# Editing a nanobody against an inositol monophosphatase family protein

The target is an inositol monophosphatase family protein from Nocardioidaceae, possibly a single domain of it. Its binding site comprises two helices and nearby loops, including the N-terminus.

Target sequence: MPLTTDAVMELMQSVAAEVITPRFRSLSQSQIHEKKPGDLVTVADREAEALLTRALQDAYPEAVILGEEHYAESPSLMGKFRAAGHGFTVDPVDGTKNFVNGSKDHAVMIAEVLDGVTVRGWIWQPEHGQAWVAERGGGVR

Starting nanobody: QVQLVESGGGLVQPGRSLRLSCAASGYTIRFFTLAWYRQAPGKQRELVASIGPGGDTNYADSVKGRFTISRDNGKNTVYLQMNSLKPEDTAVYYCNVKGSDYWGQGTQVTVSS

A model of the two together, with the target as the first chain:
């Protein structure tokens, strides 16, 4: 296991501090895009996804990293993800509408999947300072 | 492939200084805590200093005020400035990305008159 559960949480927290938190209640209109009616994306989402994806890919060269925005641009990624024995899902700003509207209720979310089974999960809420991690066979904390 | 390479060790007299470097490749250190450890012959490896992604530092009591850890994310490198060296600082020094399997091969520091 190249990265411990705590190291992945540190990655999420440090990426959020660099590219998500500074934009909370500080986005210009040009930094917010509507992909479809009601489906928003911001510069924070795109940058956080890219940084998280690169860091996970460097640590797990054989894993498929399924990022929300990358999947939207390349739908075949889901097939590769399902075919791989090991992968991660990345939702860099779960609750983008809340984020755009200045609500603290948004989160960074990552899940690790091994052979179709979720084996680790992470949730970081930067504006609440709340972190949750779960491991298969362990409790949530 | 992830590599960590330490350098800057050597033989020095007590009271002198050394600066260790740890260059990482194949992996960005930018978002992680980096640490220096040391291991003297016949002893367990001990934490010397750590530096978080936000710059927060922590030091072993035996080196506080003498050693300074720093990082340069643009060079993907972490440093340990070791001042006022003592014979008891003699050890192999290793860098590590905290919470990972990534360790360097170590660099020898020998402090002897």
């Amino acid at each position: 296991m190249p990265l411990t559960t705590d190291a992945v949480m540190e990655l999420m927290q440090s990426v959020a501090a660099e590219v998500i938190t500074p934009r909370f209640r500080s986005l210009s209109q040009s930094q917010i895009h509507e992909k479809k009616p009601g489906d928003l994306v911001t510069v924070a989402d795109r940058e956080a996804e890219a940084l998280l994806t690169r860091a996970l890919q460097d640590a797990y060269p054989e894993a498929v990293i399924l990022g929300e925005e990358h999947y939207a641009e390349s739908p075949s990624l889901m097939g590769k993800f399902r075919a791989a024995g090991h992968g991660f899902t990345v939702d860099p700003v779960d609750g983008t509408k809340n984020f755009v509207n200045g609500s603290k209720d948004h989160a960074v979310m990552i899940a690790e999947v091994l052979d179709g089974v979720t084996v680790r999960g992470w949730i970081w809420q930067p504006e609440h300072g709340q972190a949750w991690v779960a491991e298969r066979g362990g409790g949530v904390r | 492939q992830v590599q960590l390479v330490e350098s800057g060790g050597g033989l020095v007299q007590p009271g002198r200084s050394l600066r260790l470097s740890c260059a990482a490749s194949g992996y960005t250190i930018r978002f992680f805590t980096l640490a220096w450890y040391r291991q003297a012959p016949g002893k367990q490896r001990e934490l010397v200093a750590s530096i978080g992604p936000g710059g927060d530092t922590n030091y072993a009591d035996s080196v506080k005020g003498r050693f300074t850890i720093s990082r340069d994310n643009g060079k993907n490198t972490v440093y340990l400035q070791m001042n006022s060296l003592k014979p008891e600082d003699t050890a192999v020094y290793y860098c590590n990305v905290k919470g990972s399997d990534y360790w360097g091969q170590g660099t020898q520091v020998t402090v002897s008159s």

All structures and binding effects here are predictions from computer-built interfaces, not measurements. Residues are numbered sequentially along each chain, without an antibody scheme. Every edit is to the binder, and each variant is compared with the template, the best design so far.

## 1. Positions 30, 31 and 101

The edits are R to L at position 30, F to L at 31 and D to K at 101. In CDR1, R30 forms a salt bridge with target E18, and F31 rests on target L11, S14, V15 and L51. In CDR3, D101 hydrogen-bonds to target P2, backbone to backbone.

The predicted effect is strongly negative, and no reliable pose emerges. Lost charge pairing, reduced packing or charge reversal could each contribute.

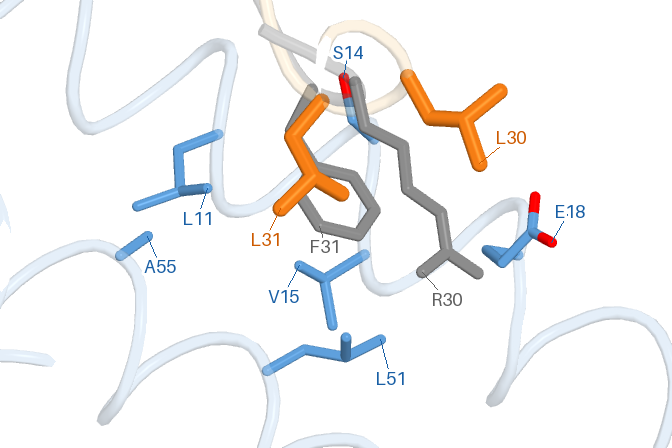
Binder edits F to L at 31 and R to L at 30 near target L11, V15 and E18, with old side chains gray, new ones orange and target residues blue. In every panel, a dashed line is a polar contact in that particular model; some don't hold up in repeat predictions, and the text doesn't count them.

## 2. Position 99

G to V at position 99 changes a CDR3 residue whose backbone hydrogen-bonds to target T4. This is predicted to be very harmful. The binder cannot be placed confidently, perhaps because branched valine restricts the loop.

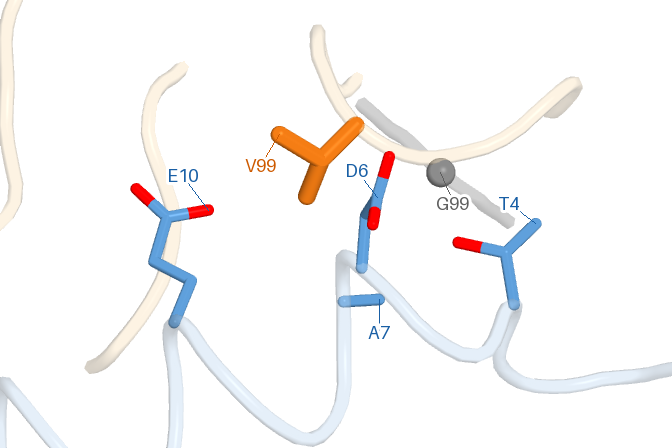
G to V at 99, beside target T4, D6, A7 and E10.

## 3. Position 99

G to S at position 99 puts a smaller, polar side chain at the same contact with target T4. The predicted effect is strongly negative, again without a dependable pose. Since even serine is costly, glycine's backbone freedom may be what matters.

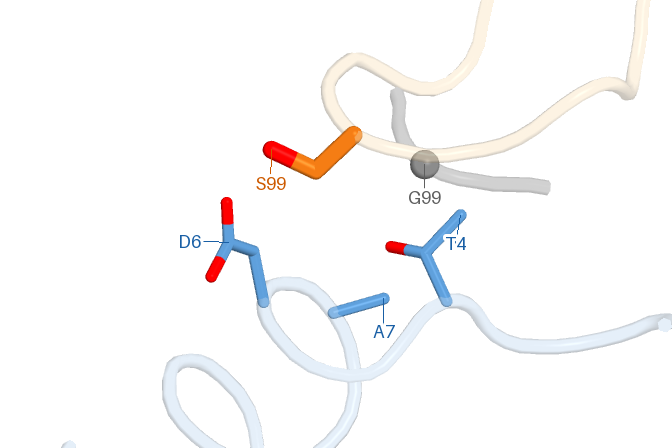
G to S at 99, beside target T4, D6 and A7.

## 4. Position 102

Y to F at position 102 removes the hydroxyl from a CDR3 ring that grazes target P2 and A59. The edit is predicted to be helpful, and this variant becomes the template.

F102 settles against those nonpolar residues, which probably suit a plain ring better. Binder D101 gains a hydrogen bond to target M1's backbone, while binder F31 loses its backbone bond to target S14, and binder F32 its packing on target L3.

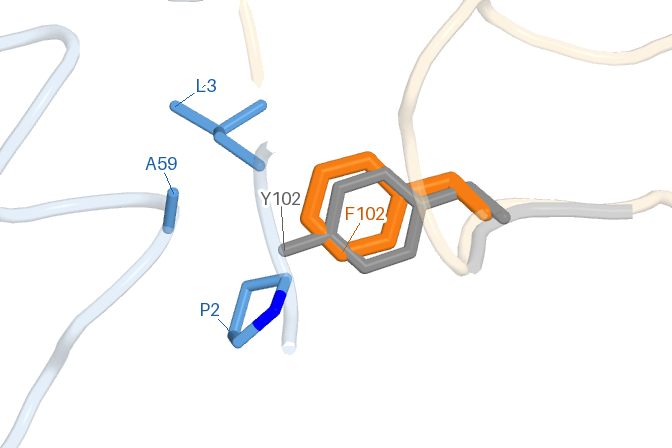
Y to F at 102, near target P2, L3 and A59.

## 5. Positions 26, 53 and 100

This variant combines G to S at position 26, P to R at 53 and S to N at 100. G26 skims target D58, P53 in CDR2 lies against target E10 and S14, and S100 brushes target P2 and L3.

The predicted effect is negative. S26 hydrogen-bonds to target D58 and N100 to the backbone of target P2 and T4, while R53 packs only against target S14. The pose shifts and binder G99 loses its bonds to target T4, which may outweigh the gains.

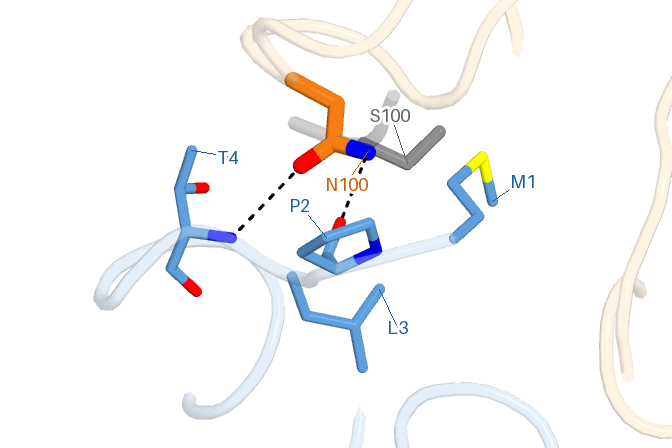
S to N at 100, alongside target M1 through T4.

## 6. Position 26

G to N at position 26 adds a side chain where CDR1 lightly touches target D58. The predicted effect is positive, making this the template.

N26 itself still makes little contact. However, binder Y27 now packs against target A55 and bonds to its backbone, and binder F31 regains its bond to target S14, though the bond to target M1 goes. The benefit may come indirectly, through loop shape.

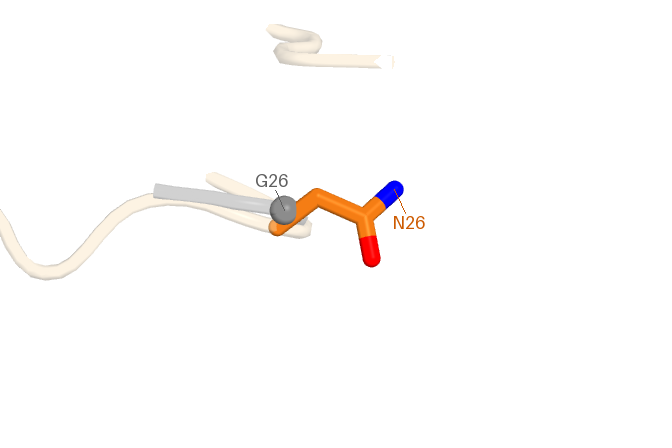
G to N at 26, with no target residue near enough to draw.

## 7. Position 33

T to Q at position 33 lengthens a CDR1 residue that hydrogen-bonds to target E10 through backbone and side chain. It is predicted to be very harmful. Q33 hardly contacts E10, and binder Y27 lets go of target A55. Threonine's short reach probably places its hydroxyl just where the carboxylate can accept a bond.

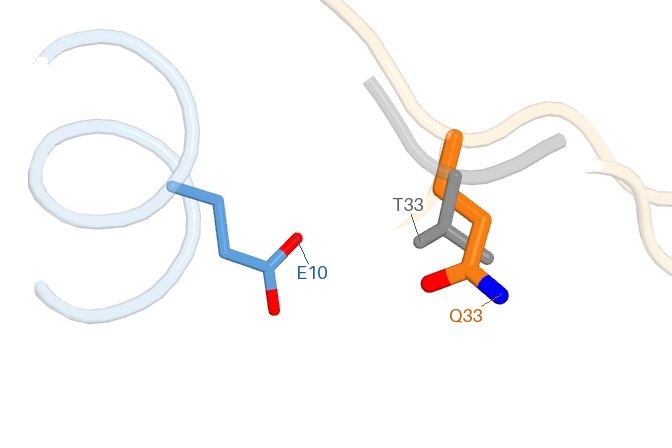
T to Q at 33, with target E10.

## 8. Positions 53, 99 and 101

The edits are P to K at position 53, G to R at 99 and D to E at 101. The old residues contact target E10, T4 and P2, respectively.

Together they have a strongly negative predicted effect. K53 moves onto target S14. R99 and E101 preserve the backbone bonds and add contacts, including target D6 and M1. These contacts do not explain the decline.

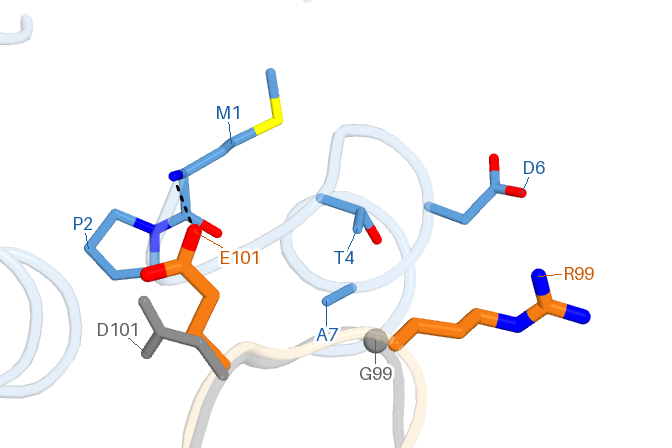
G to R at 99 and D to E at 101, near target M1, P2, T4 and D6.

## 9. Position 100

S to A at position 100 removes a hydroxyl from a residue only loosely touching target P2 and L3. The predicted effect is large and negative. A100 remains peripheral, while binder Y27 loses its hold on target A55. Serine might support the loop's shape, but local contacts offer no explanation.

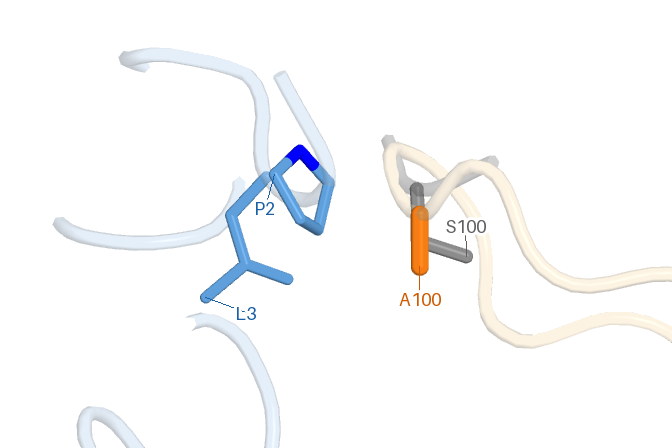
S to A at 100, beside target P2 and L3.

## 10. Positions 26, 31 and 54

Here N to T at position 26 joins F to Y at 31 and G to S at 54. N26 grazes target D58, F31 sits among target L11, S14, V15, E18 and L51, and G54 has no stable contact.

The combination is predicted to be helpful and becomes the template. T26 packs against and hydrogen-bonds to target D58. Y31 keeps the ring's contacts and adds a hydrogen bond to target E18, while S54 stays unengaged. Binder V2 meets target D58, and binder Y27 trades target A55 and D58 for L51 and R54. The new bonds may help, but no edit can be credited alone.

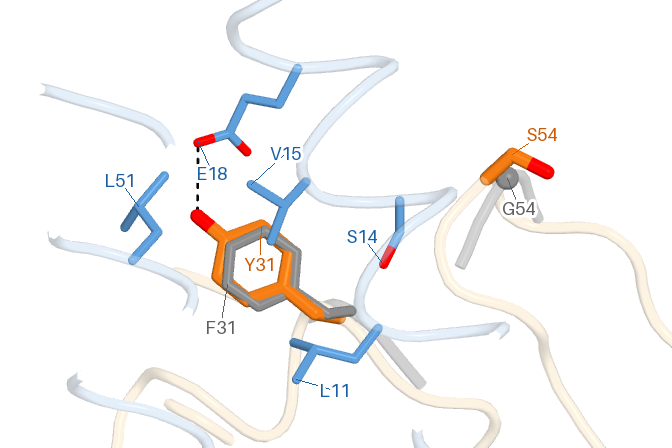
F to Y at 31 and G to S at 54, with target L11, S14, V15, E18 and L51.

## 11. Position 33

T to K at position 33 puts a positive charge where threonine bonds to target E10. This is predicted to be severely harmful. Despite their opposite charges, K33 scarcely meets E10, suggesting that geometry matters more than charge here.

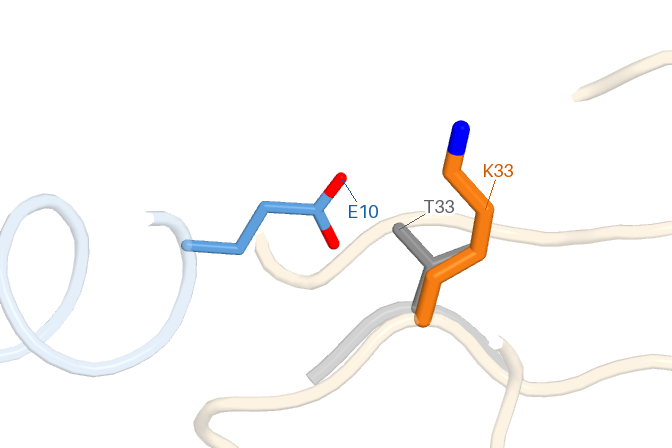
T to K at 33, with target E10.

## 12. Position 33

T to D at position 33 replaces that same partner of target E10 with a short acid. The predicted effect is strongly negative. The binder adopts a different pose, with D33 forming a salt bridge to target R54. Repulsion from E10 plausibly disfavors the original arrangement.

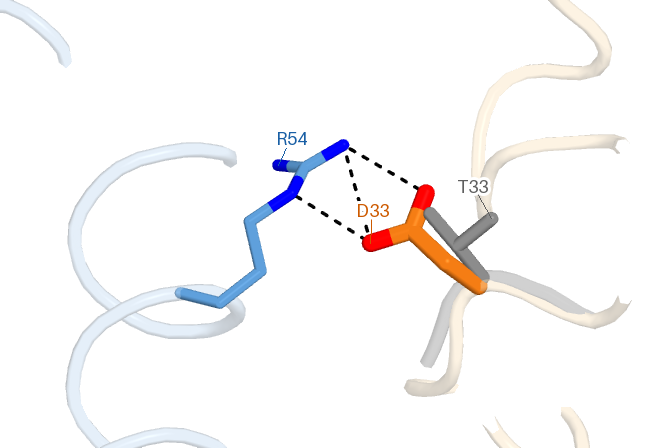
T to D at 33 near target R54, with the old binder overlaid on the new pose.

## 13. Position 102

F to V at position 102 removes the ring lying on target P2 and A59. It is predicted to be very harmful. V102 contacts target M1 instead, and binder D101 loses its packing and backbone bond with target P2. Valine is probably too short to bridge P2 and A59.

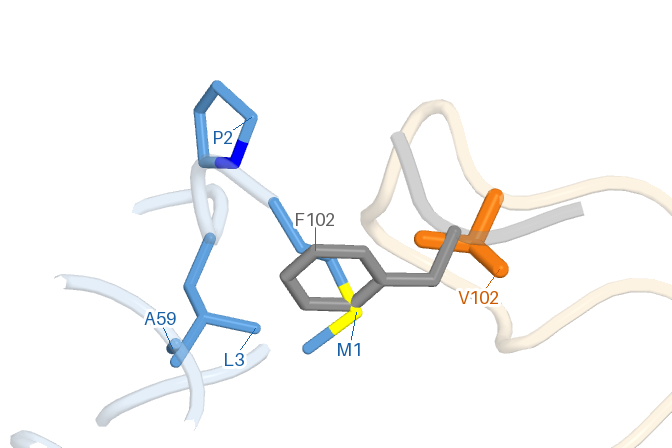
F to V at 102, near target M1, P2, L3 and A59.

## 14. Positions 53, 101 and 102

This variant carries P to T at position 53, D to Y at 101 and F to W at 102. P53 touches target E10 and S14, D101 target M1 and P2, and F102 target P2 and A59.

The predicted effect is sharply negative, with no trustworthy pose. The larger rings may crowd the target's N-terminus, though losing proline could also matter.

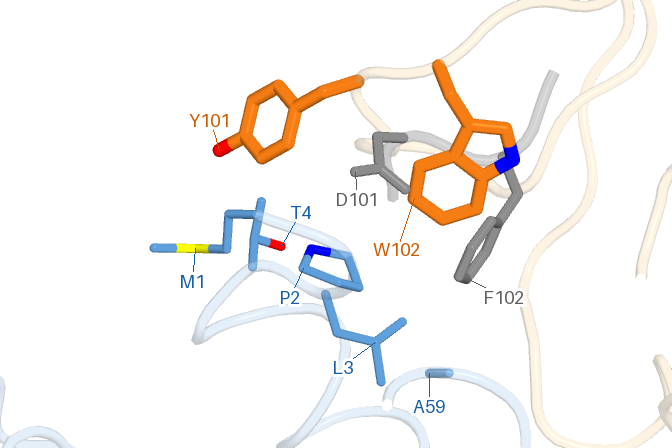
D to Y at 101 and F to W at 102, overlaid on the template's pose near target M1 through T4 and A59.

## 15. Positions 27, 32 and 33

The edits are Y to A at position 27, F to W at 32 and T to I at 33. Y27 leans on target L51 and R54, F32 covers target L3, A7 and L11, and T33 bonds to target E10.

The set is predicted to be highly harmful. A27 touches target D58, W32 meets target L11 and A55, and I33 rests on E10 without hydrogen bonding. That loss echoes the other position 33 variants, although the aromatic edits may contribute.

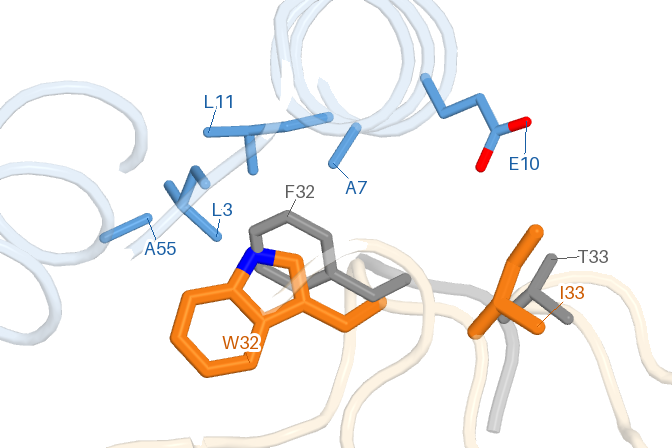
F to W at 32 and T to I at 33, near target L3, A7, E10, L11 and A55.

## 16. Position 31

Y to F at position 31 removes the hydroxyl that bonds to target E18. The edit is predicted to be harmless, with no clear gain, so the template keeps Y31.

F31 retains the packing and the backbone bond to target S14, while binder Y27 leaves target L51. The hydroxyl appears dispensable, suggesting that variant 10 owes more to its other edits.

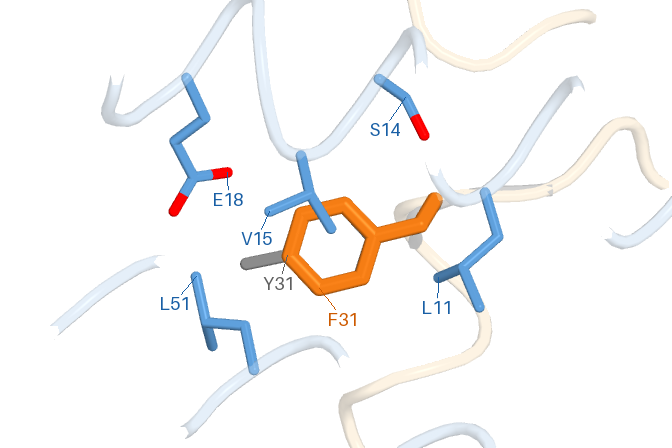
Y to F at 31, among target L11, S14, V15, E18 and L51.

## 17. Positions 98, 100 and 102

K to A at position 98 accompanies S to Y at 100 and F to M at 102. K98 skims target A7, S100 brushes target P2 and L3, and F102 rests on target P2 and A59.

The predicted effect is strongly negative, and the pose is unresolved. Altered CDR3 shape or the missing ring at 102 could be responsible.

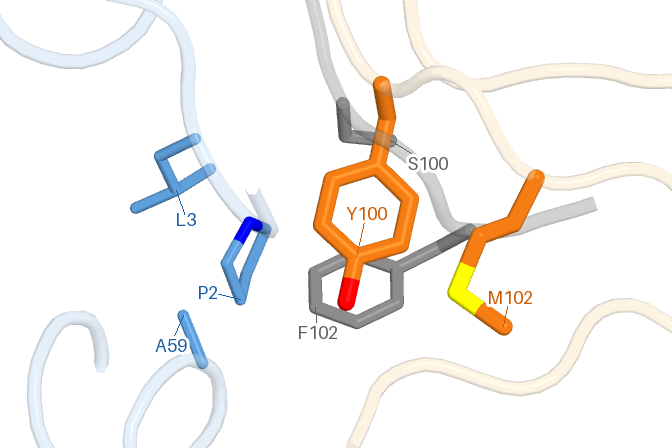
S to Y at 100 and F to M at 102, near target P2, L3 and A59.

## What the target wants

Variant 10 is the best design, with a confidently modelled interface and far better predicted binding than the start. It carries G to T at 26, F to Y at 31, G to S at 54 and Y to F at 102.

Final sequence: QVQLVESGGGLVQPGRSLRLSCAASTYTIRYFTLAWYRQAPGKQRELVASIGPSGDTNYADSVKGRFTISRDNGKNTVYLQMNSLKPEDTAVYYCNVKGSDFWGQGTQVTVSS

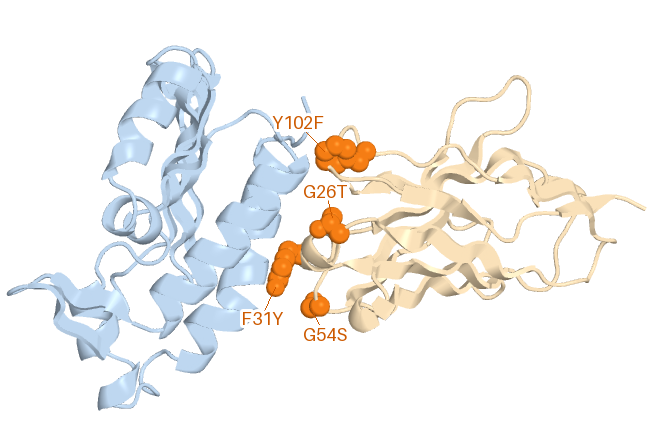
The final complex, with the target pale blue, the binder pale orange and side chains differing from the start as orange spheres.

The predictions favor aromatic binder residues over the target's nonpolar surface: F or Y at 31 against target L11, V15 and L51, and F at 102 across target P2 and A59. Binder Y27, F32 and P53 add packing, though none is edited alone.

For polar contacts, they favor threonine at 33 facing target E10, and a CDR3 whose G99 and D101 pair their backbones with target T4 and P2, with serine kept at 100. Position 26 accepts a modest polar side chain, and binder T26 and T28 both bond to target D58.

The predictions argue against replacing G99, putting long or charged residues at 33, or shrinking the ring at 102 to valine. They also discourage adding new contacts at the expense of the existing backbone pairing.